Mutating a nanobody against an Activator of Hsp90 ATPase homologue domain

The target is the Activator of Hsp90 ATPase homologue 1/2-like C-terminal domain-containing protein from Rhodobacterales.

Target sequence: MPDIRLEREFNVTQERLFDFVTKRASVLEWFGYEGMTFPADEMDFSRTGPWFLEMVSKEGNTMKLSGHVTHVDRPKTVGFTWGWHDPEDKRGPESHVMFTVMETAKGAKLIIDHRELPDEEAATGHNSGWTYALGTITRILQS

Starting nanobody, numbered sequentially along the chain: EVQLVESGGGLVQAGGSLRLSCVASGIILSLHDNAWYRQPPGNERDWVATIQPTKIYYADSVKGRFTVSRDNAKNTLYLQMNSLEPEDTATYYCWDMRNIIWGQGTLVTVSS

Predicted complex (target, then binder):
């Protein structure tokens, strides 16, 4: 059972939504919080293989996130692993994310499932982060 | 400066085997994820295999035929390629999670 399940409908096609949430250039537009920059990445959820993202907050704090895309069924589902790096650049507890994109009468719906988070604090924090990201995706796709 | 240097490519008959090596300098491979990619002639670079501290992943096209491994004492990543097919013809590149620069690669040609 997922620790986080968020859903949001968009007035775009299934393929457009899937590509927007998976392809590198688009992911870099919506990932993270306002003011965040990405000094290095191998971001791409649209194909199997490793991924990582280095981030700098507007306050100058550095963060690194990485994982491996485990399956892709375009334009329907993608799954990938997810792990934060500590200051020694060692990956911490691994969790799993799945995006599901479904056709709807009005366009398409994105479902974000995040499971295997280590505790409730992690779940609460990631829920906030995904909620923010969905807001950014909405602003870009519905503008 | 980080460098990843691939070697071990060559011409081989279908059904044959090769072992590729990737020697790293300026970074310690065992601390991060490492991977092999390949670029077939005239095509995009494709992911082949990943080795993480606790997990190994393979592309479906190579599973069961290729084995990725790492020698931490030599700071070297390996790709053992068995039962080679003409479709495996490509320039092979190693990858470390911190390395954003691709080297020359090592060419593998599999003849039918």
């Amino acid at each position: 059972m997922p620790d986080i399940r968020l859903e949001r409908e968009f007035n775009v096609t299934q393929e457009r939504l899937f590509d927007f949430v998976t392809k590198r250039a688009s992911v870099l537009e919506w990932f993270g919080y306002e003011g965040m920059t990405f000094p290095a990445d191998e971001m791409d959820f649209s194909r199997t293989g490793p991924w990582f993202l280095e981030m700098v907050s507007k306050e100058g704090n550095t963060m690194k996130l990485s994982g491996h895309v485990t399956h892709v069924d375009r334009p329907k589902t993608v799954g990938f692993t997810w792990g934060w790096h500590d200051p020694e650049d060692k990956r911490g507890p691994e969790s799993h994310v799945m995006f599901t994109v479904m056709e709807t009468a009005k366009g398409a719906k994105l479902i974000i499932d995040h499971r295997e988070l280590p505790d409730e604090e992690a779940a609460t924090g990631h829920n906030s982060g995904w909620t923010y990201a969905l807001g950014t995706i909405t602003r870009i796709l519905q503008s | 400066e980080v460098q990843l240097v691939e070697s071990g490519g060559g011409l081989v008959q279908a059904g044959g085997s090769l072992r590729l090596s990737c020697v790293a300098s300026g970074i310690i491979l065992s601390l991060h994820d490492n991977a092999w990619y390949r670029q077939p002639p005239g095509n995009e670079r494709d992911w082949v295999a990943t080795i993480q501290p606790t997990k190994i992943y393979y592309a479906d096209s190579v599973k069961g035929r290729f084995t990725v491994s790492r020698d931490n004492a030599k700071n070297t990543l390996y790709l053992q390629m068995n039962s080679l097919e003409p479709e495996d013809t490509a320039t092979y590149y190693c990858w470390d999670m911190r390395n954003i620069i691709w080297g020359q690669g090592t060419l593998v040609t599999v003849s039918s």

Every structure and effect reported here comes from computer prediction, and none is measured.

What happens to predicted binding if we go with p.Tyr57Arg + p.Met97Phe? In the starting binder, our first template, Tyr57 in CDR2 rests against target His68, and Met97 in CDR3 lies on target Phe52, Lys64 and Ser66. Binding gets much weaker, so the template stays. Arg57 forms salt bridges with target Glu94 and Glu116, while Phe97 meets Gly67, His68 and Arg91. The binder shifts, and its framework Trp47 leaves target Thr48 and Gly49. The new charge pairs apparently cannot make up for this displacement, though either mutation could cause it.

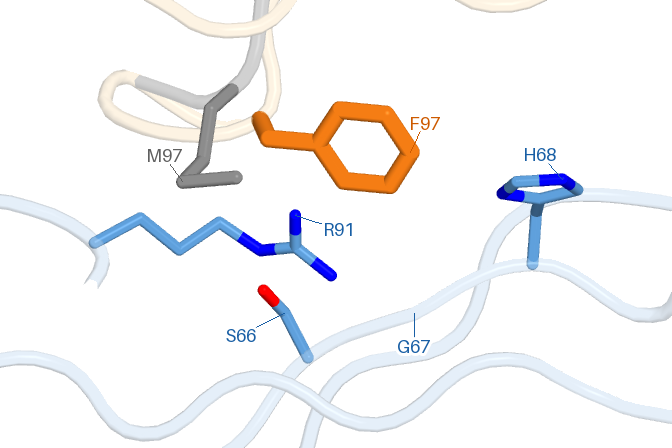
The p.Met97Phe site near target Ser66, Gly67, His68 and Arg91, with the old binder laid onto the new pose, the old side chain gray, the new one orange and target residues blue. Throughout, dashed lines are the polar contacts of just the one model drawn; the description keeps to bonds found in a majority of the models.

May I ask whether p.Lys55Asn is bad news for predicted binding? Binder Lys55, in CDR2, makes a salt bridge with Glu94 in a target loop. Yes, it is very bad news, and the mutation is dropped. The model can no longer place the binder reliably. Asparagine is shorter and neutral, so it probably cannot replace lysine's attraction to the carboxylate.

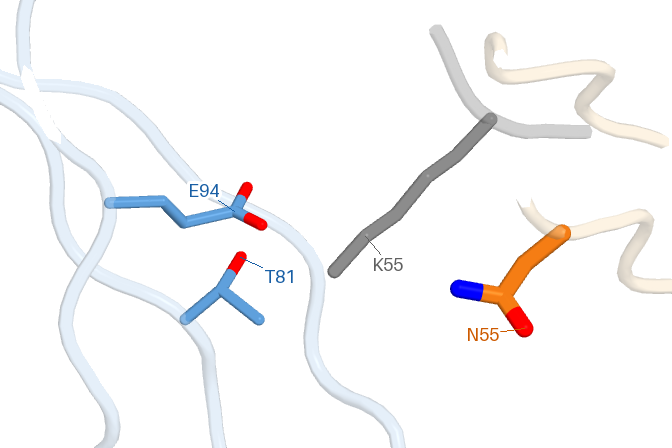
The p.Lys55Asn site with target Thr81 and Glu94.

Briefly: p.Thr50Pro + p.Gln52Asp and predicted binding? In CDR2, Thr50 sits against target His68 and hydrogen-bonds to it, while Gln52 only grazes target His68, Arg91 and Glu94. The pair impairs it severely and is discarded. No dependable binding arrangement emerges. Proline lacks threonine's hydroxyl and constrains the backbone, and aspartate may be repelled by Glu94, but this trial cannot separate the two effects.

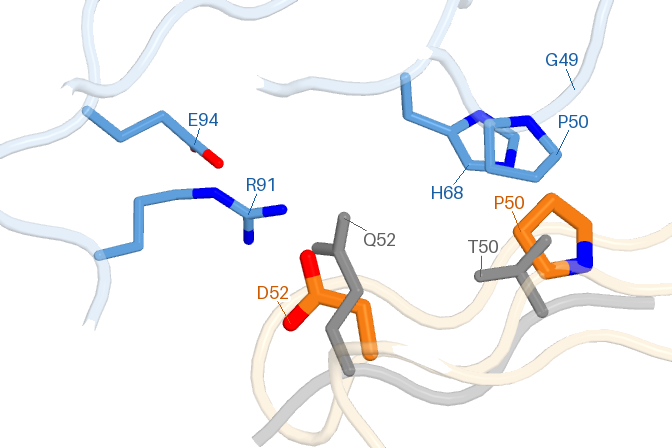
The p.Thr50Pro + p.Gln52Asp variant laid onto the earlier pose, near target Pro50, His68, Arg91 and Glu94.

Does p.Tyr57Gly + p.Ile100Val make this a better binder in the model? Binder Tyr57 covers target His68, and Ile100 in CDR3 leans on target Phe52. No, a far worse one, and we keep the template. The variant's position on the target is uncertain. Glycine removes the whole ring from His68, whereas valine trims only one carbon. That makes position 57 the likelier cause, although neither mutation is tested alone.

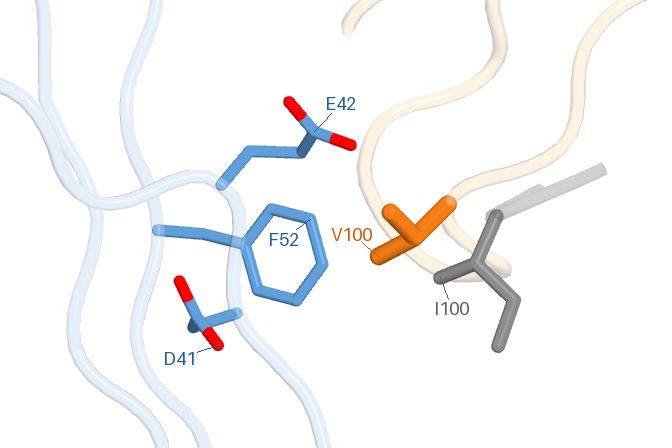
The p.Ile100Val site laid onto the earlier pose, near target Asp41, Glu42 and Phe52.

Say we engineer p.Leu31Ile + p.Lys55Asn into the binder, where Leu31 in CDR1 has no lasting contact and Lys55 pairs with target Glu94. Is the prediction gain, loss or no real change? A large loss, so neither mutation is kept. The model finds no convincing placement. Asn55 does the same alone, so the missing charge pair may be explanation enough. We learn only that Ile31 does not rescue it.

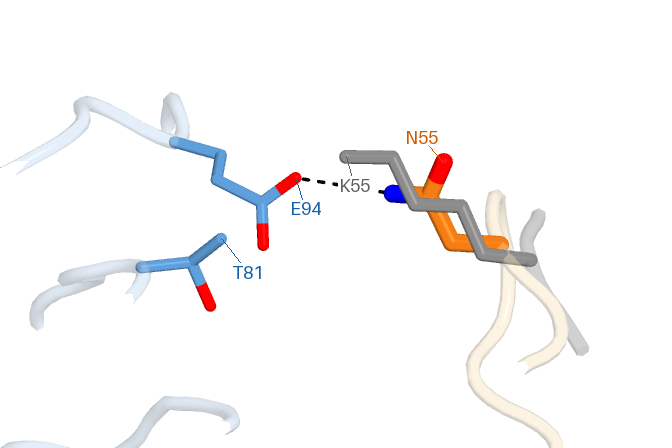
The p.Lys55Asn site in the double variant, with target Thr81 and Glu94.

Is p.His32Ser + p.Tyr57Trp predicted to weaken or strengthen association with the target? Binder His32, in CDR1, touches target Asp89 and hydrogen-bonds to it, while Tyr57 rests on target His68. It strengthens it, and this variant becomes the template. Ser32 has no persistent contact, and Trp57 spreads across target His68, Thr70 and Thr81. The broader ring is a tempting explanation, but with both mutations arriving together, this trial alone cannot assign the credit.

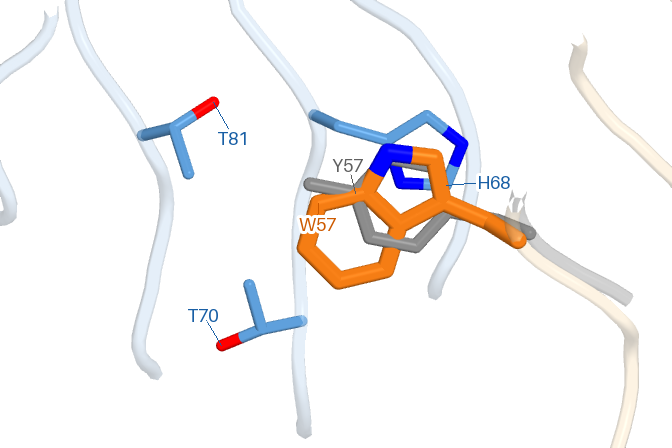
The p.Tyr57Trp site with target His68, Thr70 and Thr81.

What happens to modelled binding if we go with p.Lys55Leu, replacing the binder lysine that pairs with target Glu94? It gets much weaker, and Lys55 stays. No trustworthy complex is predicted. Leucine offers hydrocarbon surface but no charge. Since both a polar and a nonpolar neutral replacement fare badly, lysine's positive charge, perhaps together with its reach, seems to be what matters.

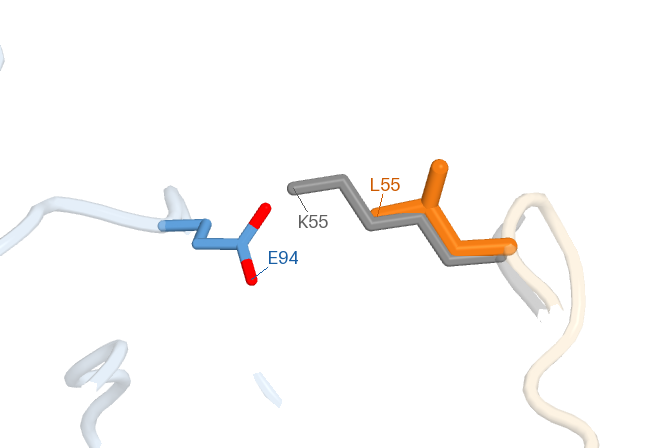
The p.Lys55Leu variant laid onto the earlier pose, beside target Glu94.

Would you expect p.Trp57Tyr to be bad news for predicted binding, given that binder Trp57 spans target His68, Thr70 and Thr81? No, it is good news, and the variant becomes the template. Tyr57 goes back to touching only His68, so wider coverage is not necessarily an advantage. This design differs from the start only by p.His32Ser, which isolates that mutation as beneficial. The contacts do not explain why giving up the hydrogen bond from His32 to target Asp89 helps.

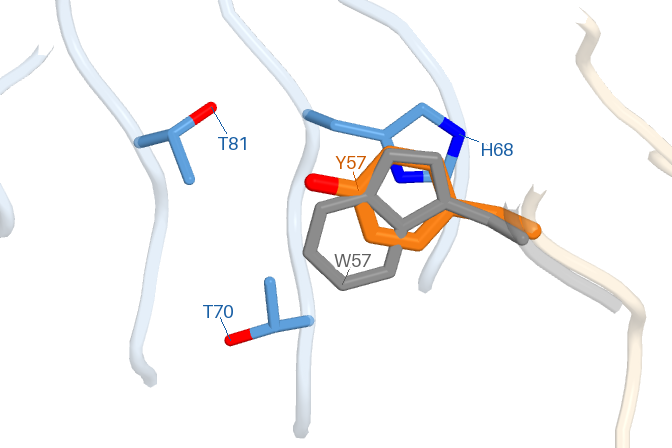
The p.Trp57Tyr site with target His68, Thr70 and Thr81.

Briefly: p.Ile100Ala, at the CDR3 residue that leans on target Phe52, and predicted binding? It improves it, and Ala100 joins Ser32 in the template. Alanine's methyl group still reaches Phe52, and a salt bridge appears elsewhere, between binder framework Glu44 and target Arg47. The smaller side chain may let the binder settle more comfortably while keeping a nonpolar contact with the ring.

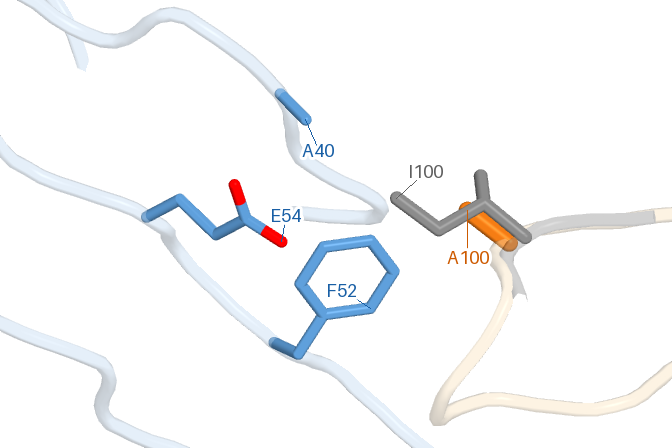
The p.Ile100Ala site with target Ala40, Phe52 and Glu54.

Does p.Met97Tyr make this a better binder in the model? In the current template, Met97 lies against Phe52 and Ser66 on the target's strands. No, a far worse one, so methionine remains. The prediction does not settle on a credible complex. Methionine is slender and flexible, and a rigid ring probably fits this spot poorly. That would also agree with the displacement seen in the variant carrying Phe97.

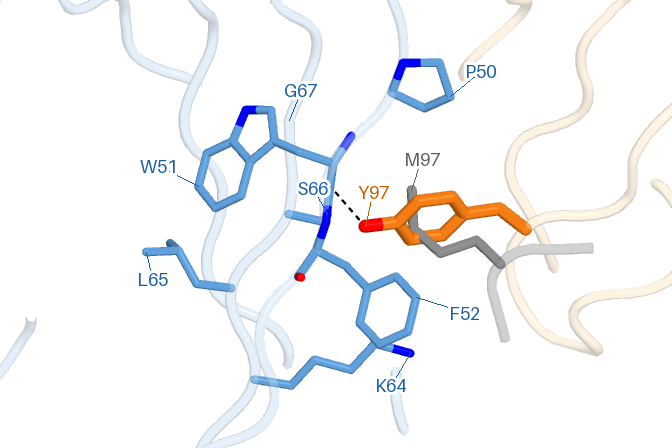
The p.Met97Tyr site with target Pro50, Phe52, Lys64 and Ser66.

Say we engineer p.Asp33Gln into CDR1, where Asp33 makes a salt bridge with Arg91 in a target loop. Is the prediction gain, loss or no real change? A large loss, and the template is unchanged. The binder's placement becomes unreliable. Glutamine can form hydrogen bonds, but it is longer and uncharged, which suggests that polarity alone is not enough opposite this arginine.

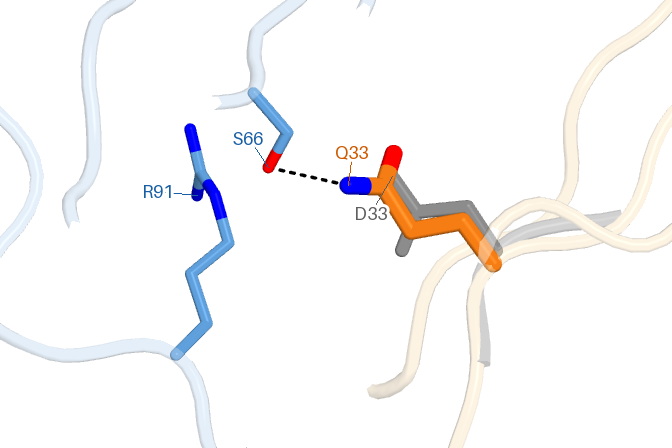
The p.Asp33Gln site with target Ser66 and Arg91.

Is p.Tyr57His, which swaps the binder ring lying on target His68, predicted to weaken or strengthen association? It weakens it greatly and is not carried forward. The model gives no secure pose from which to read contacts. Histidine is aromatic, but smaller and more polar than tyrosine or tryptophan. As both of those support a complex, the site seems to need a fairly large, mostly nonpolar ring face.

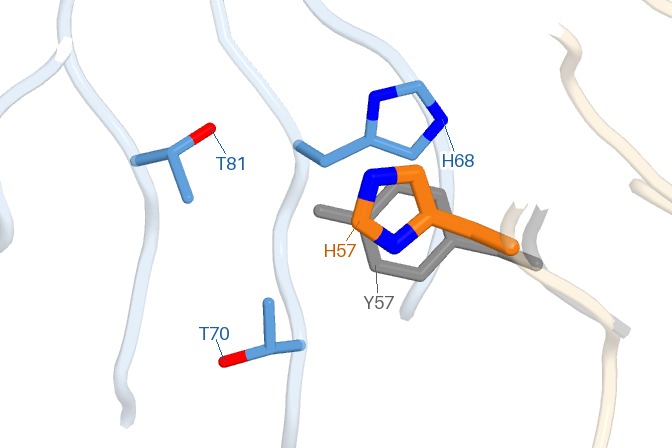
The p.Tyr57His site with target His68, Thr70 and Thr81.

What happens to predicted binding if we go with p.Ala35Leu + p.Met97Trp? Binder Ala35, in CDR1, just brushes target Pro50, and Met97 contacts target Phe52 and Ser66. Binding gets much weaker, and both mutations are set aside. How the variant would sit is unclear. Each adds bulk, so crowding is plausible. Trp97 fits the poor showing of other rings there, leaving the effect of Leu35 unknown.

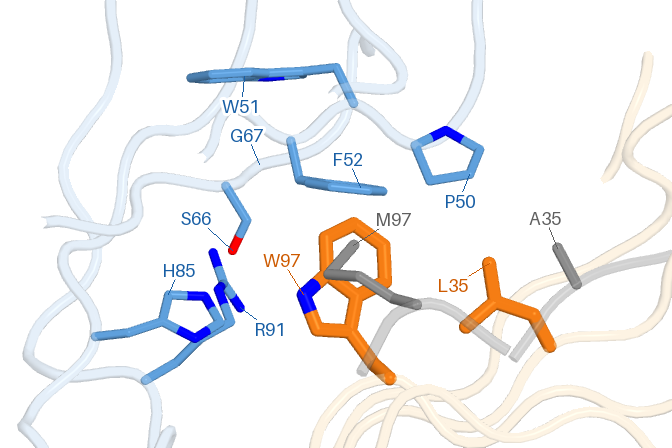
The p.Ala35Leu + p.Met97Trp sites with target Pro50, Phe52, Ser66 and Arg91.

May I ask whether p.Asp33Tyr + p.Thr50Lys is bad news for predicted binding? Binder Asp33 pairs with target Arg91, and Thr50 hydrogen-bonds to target His68. Yes, very bad news, so the template stands. No well-defined complex results. Tyrosine removes the negative charge, as glutamine does, and lysine puts a long, charged chain where a short hydroxyl group served. Either could be enough.

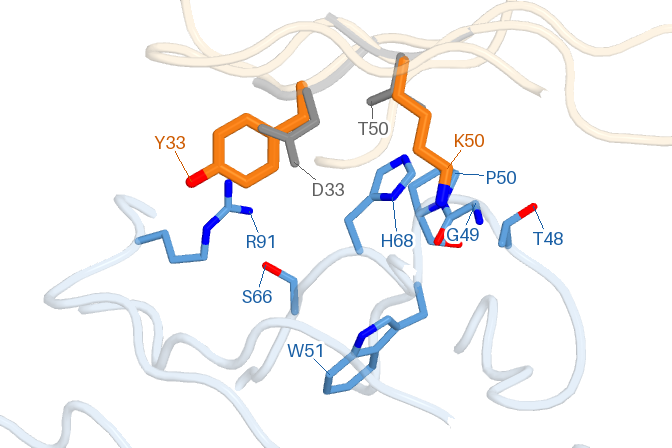
The p.Asp33Tyr + p.Thr50Lys variant laid onto the earlier pose, near target Pro50, Ser66, His68 and Arg91.

Briefly: p.Thr50Leu + p.Ala100Leu and predicted binding? Binder Thr50 nestles against target His68 with a hydrogen bond, and Ala100 touches target Phe52. The pair impairs it severely and is rejected. The model cannot position this variant with confidence. Leu50 has no hydroxyl to offer His68, and Leu100 restores bulk where trimming helps. Both are plausible costs, but their shares cannot be told apart.

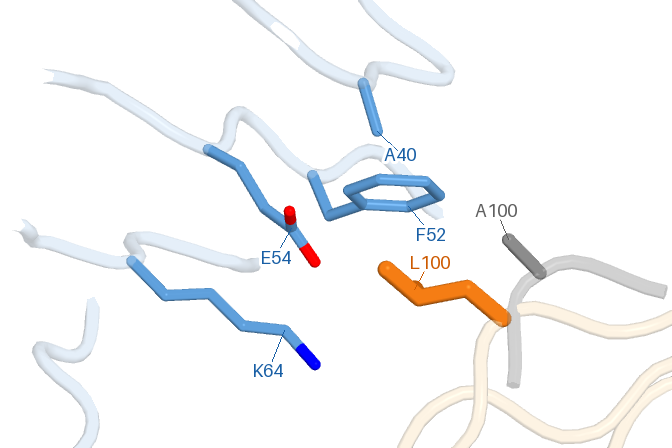
The p.Ala100Leu site with target Ala40, Phe52, Glu54 and Lys64.

Does p.Arg98Ser make this a better binder in the model? Arg98 in CDR3 lies along target Asp89, forming a salt bridge with its side chain and a hydrogen bond to its backbone. No, a worse one, though the loss is not as large as the others, and Arg98 stays. Ser98 still hydrogen-bonds to Asp89. That probably preserves part of the interaction, without arginine's charge pairing or extended surface.

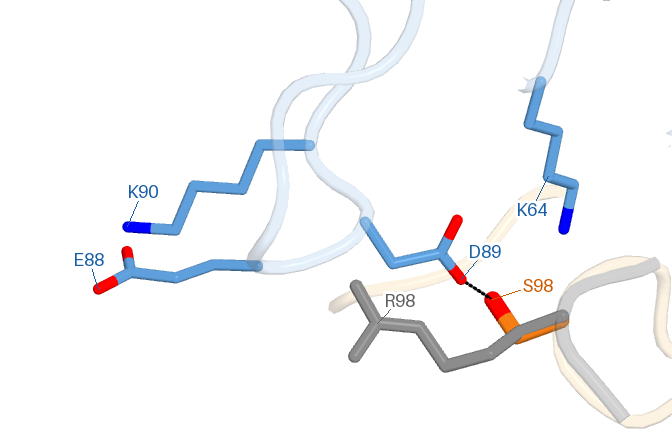
The p.Arg98Ser site with target Lys64, Glu88, Asp89 and Lys90.

The best design overall carries p.His32Ser + p.Ile100Ala. It has a confidently modelled interface and is predicted to bind far better than the start.

Final sequence: EVQLVESGGGLVQAGGSLRLSCVASGIILSLSDNAWYRQPPGNERDWVATIQPTKIYYADSVKGRFTVSRDNAKNTLYLQMNSLEPEDTATYYCWDMRNAIWGQGTLVTVSS

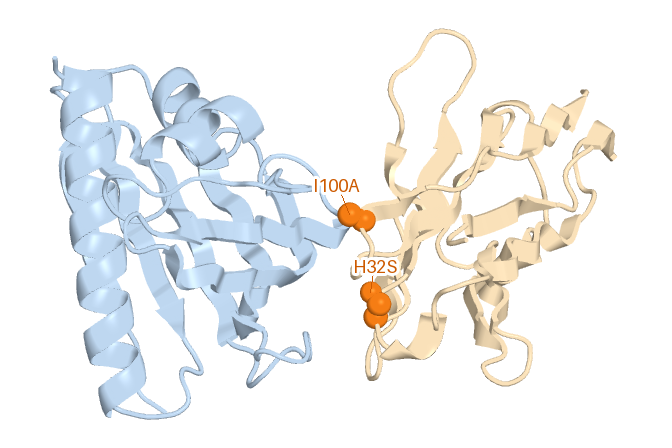
The whole final complex, with the target pale blue, the binder pale orange and the side chains that differ from the start as orange spheres.

Against this target's loops, the predictions favor complementary charges: binder Asp33 for target Arg91, Lys55 for Glu94 and Arg98 for Asp89. A neutral replacement at any of these positions lowers predicted binding, most sharply at 33 and 55.

On the target's strands, they favor a close fit. Target His68 is best served by tyrosine at binder position 57 and apparently by the small, hydrogen-bonding Thr50, although that threonine is only ever changed alongside another residue. Target Phe52 suits a flexible methionine at binder position 97 and a small alanine at 100. Binder Tyr37, Trp47 and Trp95 surround target Pro50, and binder Glu44 and Arg45 engage target Arg47, but none of these is tested by mutation. At binder position 32, serine is preferred to histidine despite making no steady contact.

The predictions argue against losing the charge pairs, putting rings at binder position 97, shrinking the ring at 57 or adding bulk at 100. They also caution against judging a mutation by its new contacts alone, since each step from the start to the best design amounts to making a side chain smaller.